# Nanobody substitutions on the surface of an OB-fold protein

The surface this nanobody covers is built mostly of beta strands, where valine, methionine and glycine form a hydrophobic patch bordered by polar and acidic residues. It belongs to a nucleic acid binding OB-fold protein (tRNA/helicase-type) from Desulfurococcales, and the sequence shown may be a single domain. All structures and binding outcomes described here come from computation, not measurement.

Target sequence: MSSKKVLFEGVIVGFESPPGYSDPALFIQGSINNETASFYLLIPREKHNEYMRLGVGQMISGRGVIVSTEPLIIKLIGDEE

Starting nanobody: QVQLQESGGGLVQAGDSLRLSCTTSGSTSSIYRVGWFRQAPGEEREFGASISSGGSTNYADSVKGRFTISRDNAKNTVYLQMNSLKAEDTAVYYCAAYVLRSRTSRYYQAYWGQGTQVTVSS

This is the structural model for those sequences.
């Protein structure tokens, strides 16, 4: 069984918990595999300090796995993945 | 370095249109995306729209269908066409340009303009 791995990029436009999650995530306006998307980006606990101090208006990119499609939720993964 | 200058703001009536311009200068070939944000007094900065170097656009739900972002690469200018303006669109509008800090980094450097005031009276 394979995970759907994606490349994402976009601008941070908020910090909020998606439905069913207790930890805040980043909300991103950008793209997934070069297709326009708005999505939540879940940050692994060990990366919270790095990512949760970014502000609205910062832009990031990375690799992730789609964990939900409605709402669209991407989990951040490491570059080695 | 990238410098940005917004223009086109002003006082208008509800229902009117305005076009904002964001002119970039400096290392403009390094820009990956340009975005428009707005901030009303006492409010946090809010995303409006953005356009990538490849032409992909994103819009906040609050402006979708009313605002259109576009660009003219020959003039190094990104436009925000704002139609059907409402009192709640009153804000200072800022543009931002995003430059990748290095090819091995996934973080972008943001450069901001000084802002242009848009006031929509009812």
């Amino acid at each position: 069984m394979s995970s759907k791995k994606v490349l994402f990029e976009g601008v941070i436009v908020g910090f909020e918990s998606p439905p069913g999650y207790s930890d805040p995530a980043l909300f991103i306006q950008g793209s997934i595999n070069n297709e326009t998307a708005s999505f939540y980006l879940l940050i692994p606990r060990e990366k919270h300090n790095e990512y949760m101090r970014l502000g609205v208006g910062q832009m990031i990119s990375g690799r992730g796995v789609i964990v939900s499609t409605e709402p669209l939720i991407i989990k951040l993964i490491g570059d080695e993945e | 370095q990238v410098q940005l200058q917004e223009s086109g703001g002003g006082l208008v009536q509800a229902g009117d249109s305005l076009r904002l311009s964001c002119t970039t200068s400096g290392s403009t070939s390094s820009i990956y995306r340009v975005g428009w944000f707005r901030q009303a007094p006492g409010e946090e900065r809010e995303f409006g729209a953005s356009i990538s170097s490849g032409g992909s656009t994103n819009y906040a739900d609050s402006v979708k269908g009313r605002f259109t972002i576009s660009r003219d690469n020959a003039k190094n200018t990104v436009y925000l066409q704002m139609n059907s303006l409402k009192a709640e669109d009153t804000a200072v509008y800022y543009c931002a340009a995003y430059v990748l800090r290095s090819r091995t980094s996934r973080y972008y450097q943001a450069y901001w303009g000084q802002g242009t005031q848009v006031t929509v009276s009812s």

Numbering is sequential along each chain and follows no antibody scheme. At the start, the binder's framework residues Phe37, Phe47 and Trp112 cover target Val11, Val13, Gln29, Val56 and Gly57, while its CDR3 loop pairs with the backbone of target Met59 and Ser61. Each variant is built on and compared with the running best, initially this design.

Variant 1. The substitution is Tyr108 to Asp in CDR3, where the tyrosine lies against target Met59 and Ile60 and forms a backbone hydrogen bond with Met59. Predicted affinity is far lower, and no reliable binding arrangement emerges. A short, charged side chain probably makes a poor cover for these hydrophobic residues.

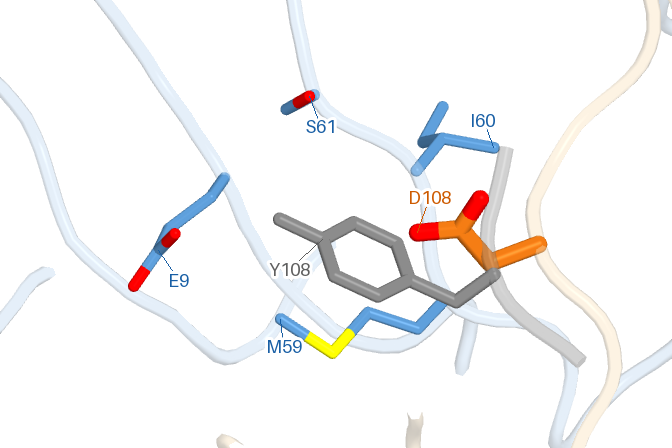
Tyr108 to Asp, laid onto the earlier pose, with the old side chain gray, the new one orange, and target Glu9, Met59, Ile60 and Ser61 blue. Only one of the repeated predictions is pictured each time, with dashes for its possible hydrogen bonds; the description keeps to bonds found in a majority of the models.

Variant 2. Asn58 to Leu in CDR2 joins Arg106 to Gln and Tyr108 to Trp in CDR3. Asn58 hydrogen-bonds to the backbone of target Gly30 and Ala37, while Arg106 and Tyr108 pair with target Ser61 and Met59. The modelled interaction gets much weaker. The binder cannot be placed with confidence, so no contacts point to a cause.

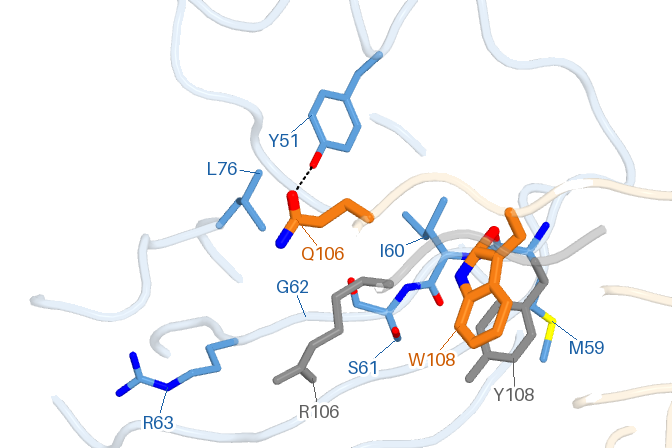
Arg106 to Gln and Tyr108 to Trp, near target Tyr51, Met59, Ile60 and Ser61.

Variant 3. Asn58 to Trp replaces that same asparagine, which rests against target Gln29 and Gly30. Predicted affinity is higher, and this becomes the running best. Trp58 keeps the hydrogen bond to target Gly30 and extends over target Glu9, Gly10, Val11, Thr36 and Met59, while binder Tyr32 gains a hydrogen bond to Glu9. The indole probably suits this spot because it can lie across small residues and still donate a hydrogen bond.

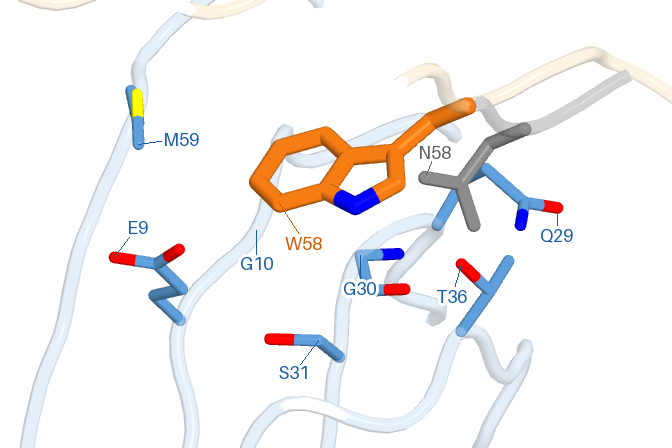
Asn58 to Trp, among target Glu9, Gly10, Gln29, Gly30, Thr36 and Met59.

Variant 4. Arg33 to Tyr and Val34 to Met both fall in CDR1. Arg33 leans on target Met59, and Val34 has no consistent contact. The pair is predicted to be severely damaging, leaving no dependable model of the complex. This variant alone cannot separate the two effects.

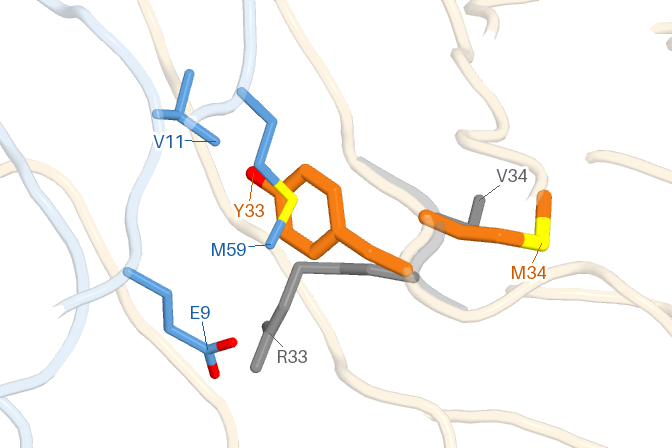
Arg33 to Tyr and Val34 to Met, laid onto the earlier pose beside target Glu9, Val11 and Met59.

Variant 5. Arg33 to Tyr now comes alone, replacing the side chain on target Met59. Predicted affinity is much lower. The binder shifts, Tyr33 meets target Val11 and hydrogen-bonds to Gln29, and binder Tyr32 loses its hold on target Glu9. In this background, the rigid ring seems to favor a poorer placement.

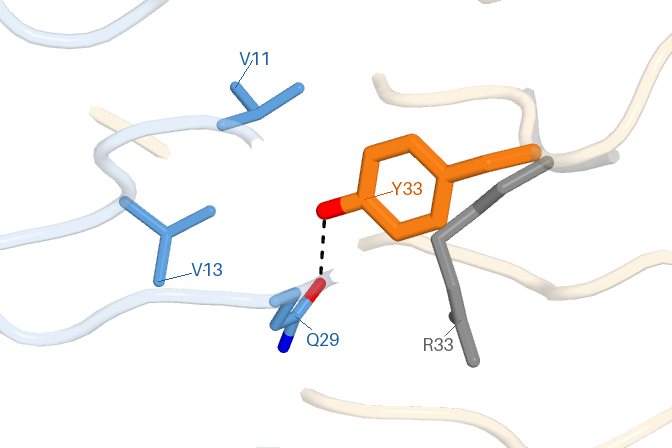
Arg33 to Tyr, with the old binder laid onto the new pose near target Val11, Val13 and Gln29.

Variant 6. CDR3 takes Tyr98 to Phe, Arg106 to Asn and Tyr108 to Leu. Tyr98 hydrogen-bonds to the backbone of target Gly57, Arg106 forms a salt bridge with target Asp79 while sitting near the positive Lys47, and Tyr108 covers target Met59 and Ile60. The modelled interaction becomes far weaker, with no trustworthy placement. Losing the hydroxyl, the salt bridge or the ring could each contribute.

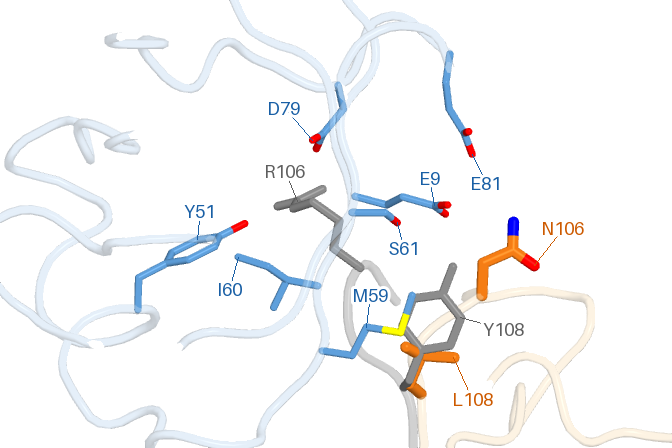
Arg106 to Asn and Tyr108 to Leu, laid onto the earlier pose by target Met59, Ile60, Ser61 and Asp79.

Variant 7. Arg33 to Met puts a flexible, neutral side chain where arginine touches target Met59. This is predicted to be damaging. The binder moves, Met33 settles on target Val11, and binder Tyr32 again parts from target Glu9. Arginine's charge may help keep CDR1 near that glutamate, although the running best shows no salt bridge between them.

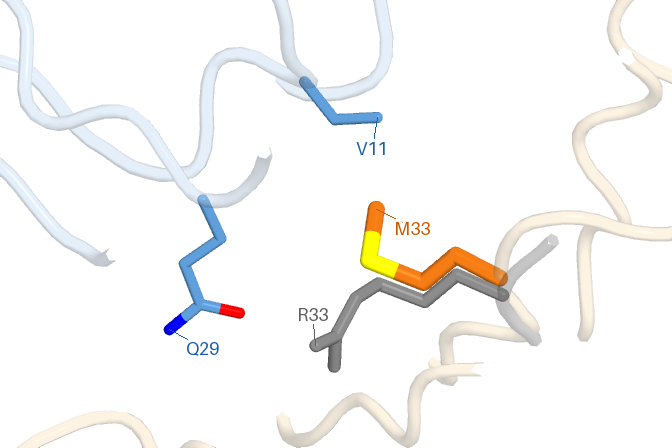
Arg33 to Met, with the old binder laid onto the new pose by target Val11 and Gln29.

Variant 8. Trp58 to Phe comes with Arg106 to Ile and Tyr108 to Glu. Trp58 covers the area around target Gly30, Arg106 engages target Ser61 and Asp79, and Tyr108 sits on target Met59 and Ile60. Predicted affinity is far lower, and the binding geometry is uncertain. The acid at position 108 recalls variant 1, but any of the three could be responsible.

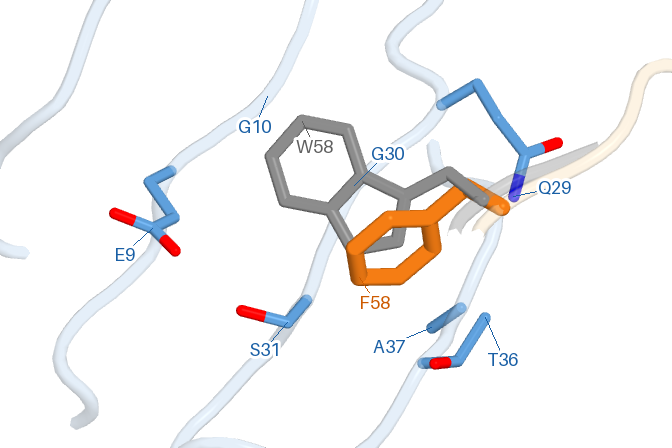
Trp58 to Phe, laid onto the earlier pose among target Glu9, Gln29, Gly30 and Thr36.

Variant 9. Ser50 to Leu enlarges a CDR2 residue that has no lasting contact with the target. The substitution is predicted to be tolerated, with about the same affinity, so the running best keeps serine. In a shifted pose, Leu50 reaches target Val11 and Gln29, while binder Arg33 trades target Met59 for a salt bridge with Glu9. Binder Tyr32 also loses packing, so gains and losses may cancel.

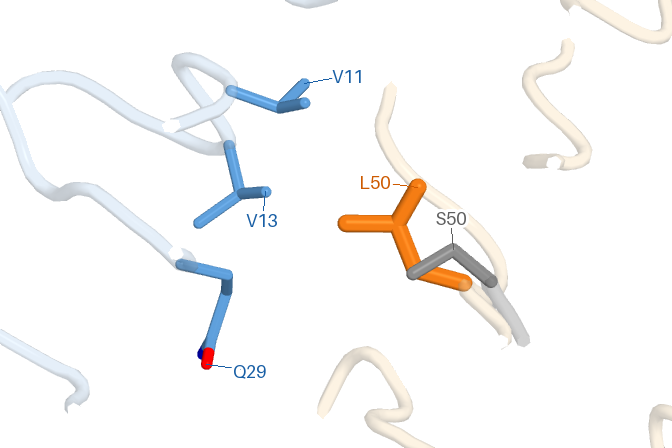
Ser50 to Leu, with the old binder laid onto the new pose beside target Val11, Val13 and Gln29.

Variant 10. Tyr32 to Lys, Arg33 to Tyr and Ser50 to Leu are combined. Tyr32 hydrogen-bonds to target Glu9, both CDR1 residues touch target Met59, and Ser50 has no regular partner. The modelled interaction gets stronger, and all three enter the running best. The binder shifts so that Tyr33 hydrogen-bonds to target Glu9 and lies on Gly30 and Met59, with Lys32 only grazing Glu9. Leu50 rests on target Val11 and Gln29, where Tyr33 went in variant 5. By filling that space, leucine may steer the tyrosine into a better position, though Lys32 could also matter.

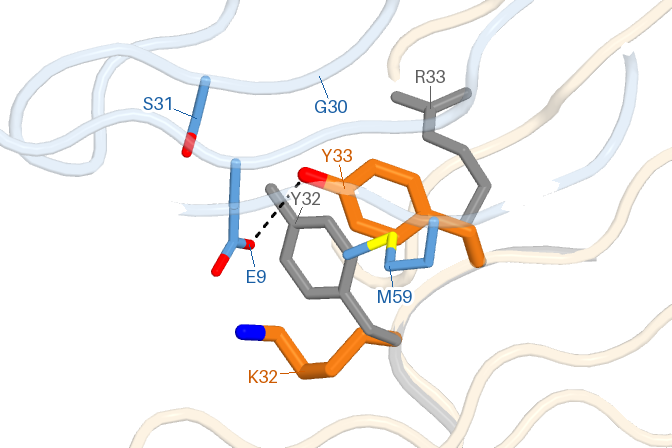
Arg33 to Tyr and Tyr32 to Lys, with the old binder laid onto the new pose near target Glu9, Gly30 and Met59.

Variant 11. Ser56 to Val alters a CDR2 residue that touches and hydrogen-bonds to target Thr36. Predicted affinity is essentially unchanged, and Ser56 stays. Valine keeps the packing without the hydrogen bond, and binder Tyr33 picks up target Val11. The bond may be worth little, or the added packing may offset its loss.

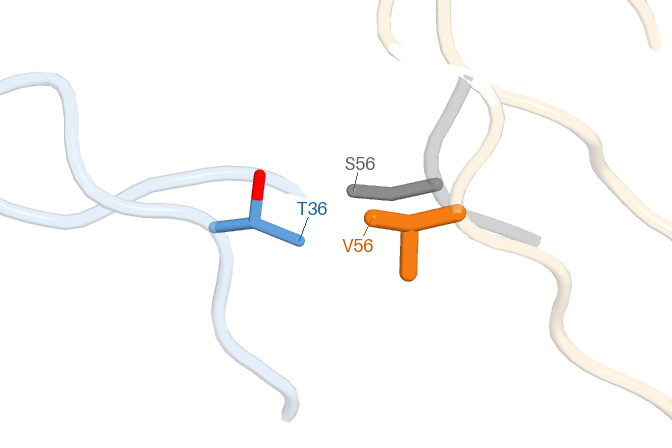
Ser56 to Val, next to target Thr36.

Variant 12. The substitutions are Tyr33 to Arg, Leu50 to Asp and Tyr98 to His. Tyr33 bonds to target Glu9, Leu50 meets target Val11 and Gln29, and Tyr98 covers target Val11, Gly57 and Met59. Together they are predicted to be highly damaging, and no convincing complex forms. Crowding polar and charged groups around the hydrophobic patch is a plausible cause.

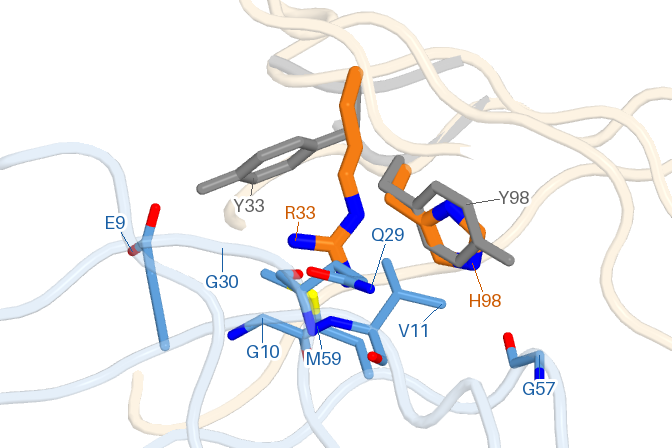
Tyr98 to His and Tyr33 to Arg, laid onto the earlier pose by target Glu9, Val11, Gly57 and Met59.

Variant 13. Ser105 to Thr and Tyr107 to Arg change CDR3 residues that have no stable target contact in the running best. The pair is predicted to be advantageous, and both carry forward. Thr105 just brushes target Glu80, as Arg107 does target Glu81, while binder Phe37 and Phe47 regain target Val11 and Gln29, respectively. A positive charge near the target's acidic tail may help, but such faint contacts do not fully explain the gain.

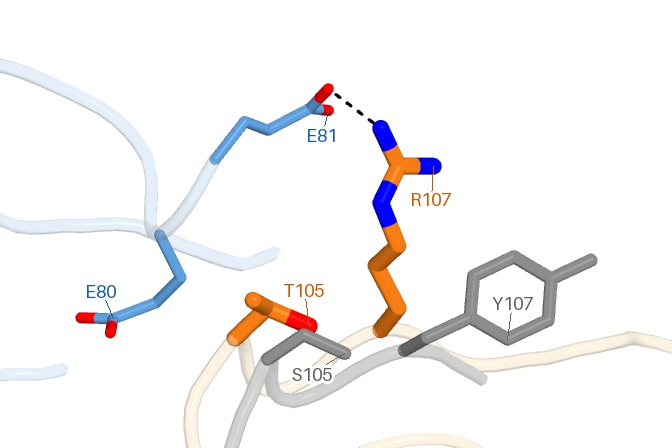
Ser105 to Thr and Tyr107 to Arg, beside target Glu80 and Glu81.

Variant 14. Tyr33 to Ser accompanies Thr105 to Ser and Tyr108 to Phe. Both tyrosines now hydrogen-bond to target Glu9 and lie against Met59, while Thr105 skims target Glu80. The modelled interaction gets much weaker. Neither serine holds a contact, and Phe108 keeps its packing but loses the hydrogen bond. Removing both bonds to target Glu9 is a likely cause, though no substitution is isolated.

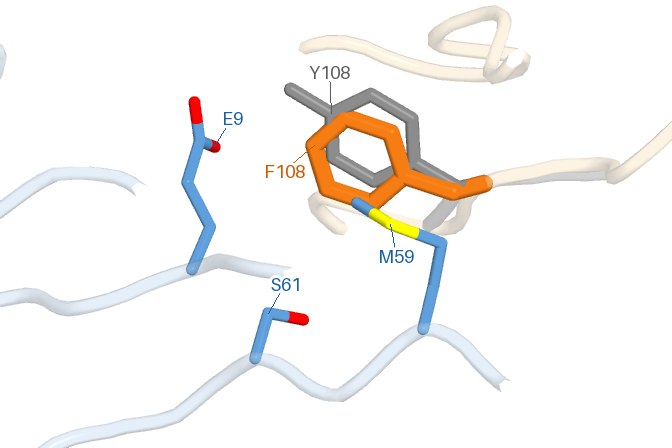
Tyr108 to Phe, near target Glu9, Met59 and Ser61.

Variant 15. Tyr98 to Asp is paired with Thr104 to Ala. Tyr98 spans target Val11, Gly57 and Met59 and bonds to the Gly57 backbone, whereas Thr104 has no persistent contact. Predicted affinity is lower. Asp98 touches target Met59 and hydrogen-bonds to its backbone but gives up Val11 and Gly57, and binder Tyr108 loses its bond to target Glu9. Ala104 gains no contact, so the missing ring seems the likelier cause.

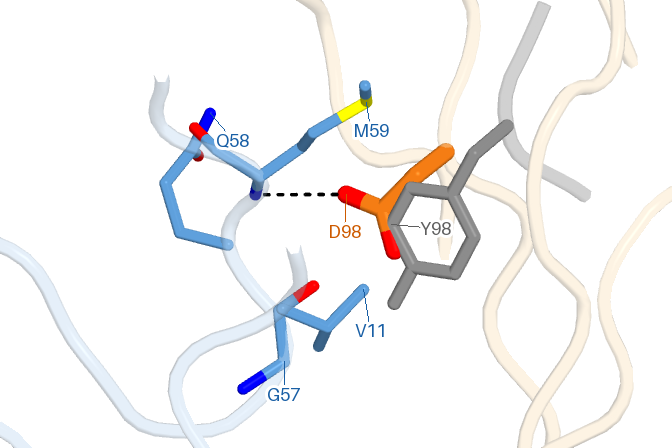
Tyr98 to Asp, with target Val11, Gly57, Gln58 and Met59.

Variant 16. Tyr98 to Arg alone replaces the ring over target Val11, Gly57 and Met59. It is predicted to be very damaging, and the binder finds no well-defined position. Burying a charge on this nonpolar surface is probably costly.

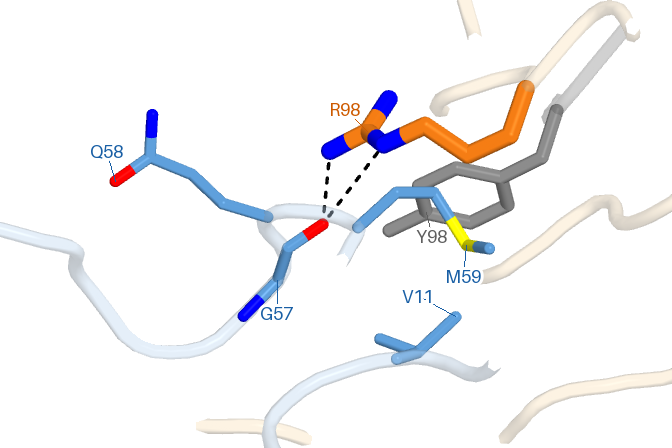
Tyr98 to Arg, laid onto the earlier pose by target Val11, Gly57, Gln58 and Met59.

Variant 17. Tyr98 to Phe and Arg106 to Ile change residues that hydrogen-bond to target Gly57 and Ser61, respectively, Arg106 through its backbone. Predicted affinity is much lower. The pose shifts, Phe98 keeps its packing without the hydrogen bond, and Ile106 scarcely reaches target Ser61. These bonds may hold CDR3 in register, but their shares cannot be separated.

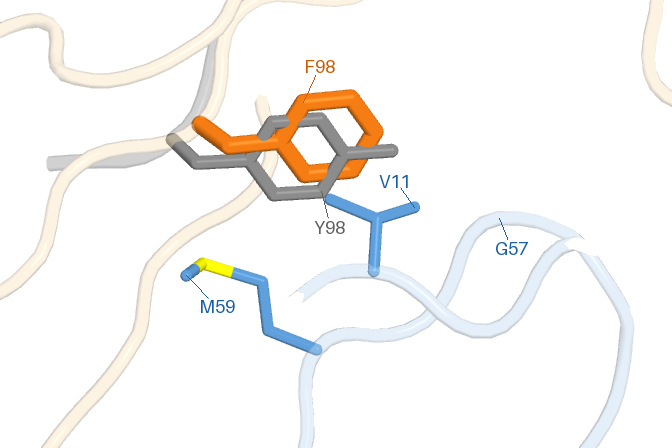
Tyr98 to Phe, against target Val11, Gly57 and Met59.

Variant 18. Leu50 to Ser restores the starting residue where leucine rests on target Val11 and Gln29. The modelled interaction gets far weaker. Ser50 hydrogen-bonds to target Gln29 but leaves Val11, and binder Trp58 loses its own bond to Gln29. Leucine made little difference in variant 9, so its value appears to depend on its neighbors, most plausibly Tyr33.

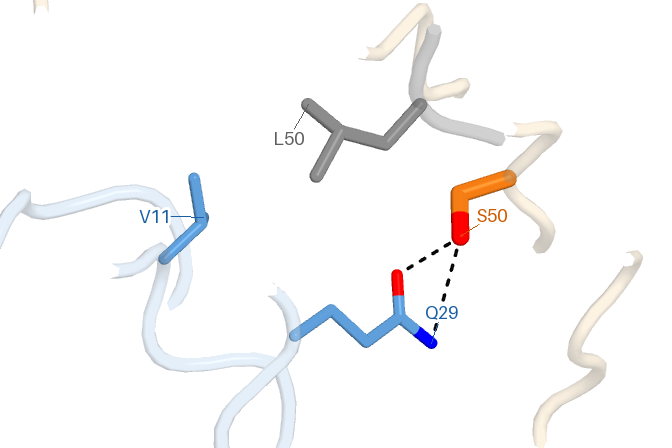
Leu50 to Ser, beside target Val11 and Gln29.

The overall best is variant 13, whose predicted affinity is far higher than the starting design's and whose interface is modelled with confidence. It carries Tyr32 to Lys, Arg33 to Tyr, Ser50 to Leu, Asn58 to Trp, Ser105 to Thr and Tyr107 to Arg.

Final nanobody: QVQLQESGGGLVQAGDSLRLSCTTSGSTSSIKYVGWFRQAPGEEREFGALISSGGSTWYADSVKGRFTISRDNAKNTVYLQMNSLKAEDTAVYYCAAYVLRSRTTRRYQAYWGQGTQVTVSS

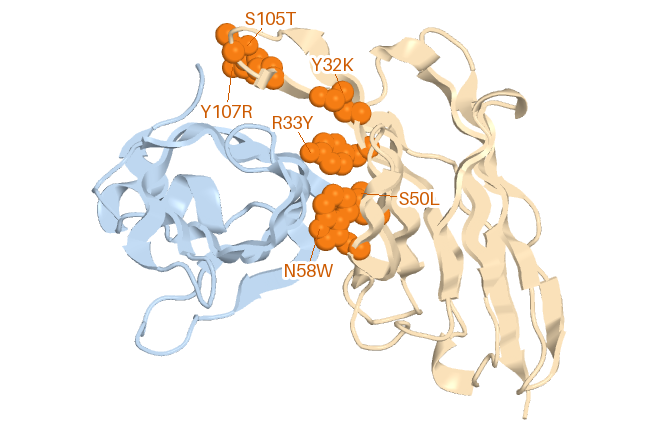
The whole final complex, with the target pale blue, the binder pale orange, and side chains that differ from the start as orange spheres.

For this target, the predictions favor a binder that covers the hydrophobic patch with rings that can also form hydrogen bonds. Tyrosine at binder position 98 spans target Val11, Gly57 and Met59 and bonds to the Gly57 backbone. Tyrosines at 33 and 108 rest on target Met59 and bond to Glu9. Tryptophan at 58 covers target Gln29, Gly30 and Thr36, bonding in the final model to Gln29 and Ser38. Tyr33 is favored only in designs that also have leucine at 50, so the two are best treated as a pair. The binder's framework residues Phe37, Arg45, Phe47 and Trp112 extend the interface, though no variant tests them.

At the rim, the predictions accept serine or valine at binder position 56 and favor Thr105 with Arg107 near the target's acidic tail. They lean toward keeping Arg106, although it is only ever replaced alongside other residues. They disfavor a charge at 98, an acid at 108, serine at 50 when 33 is tyrosine, and combinations that strip the interface tyrosines of their hydroxyls.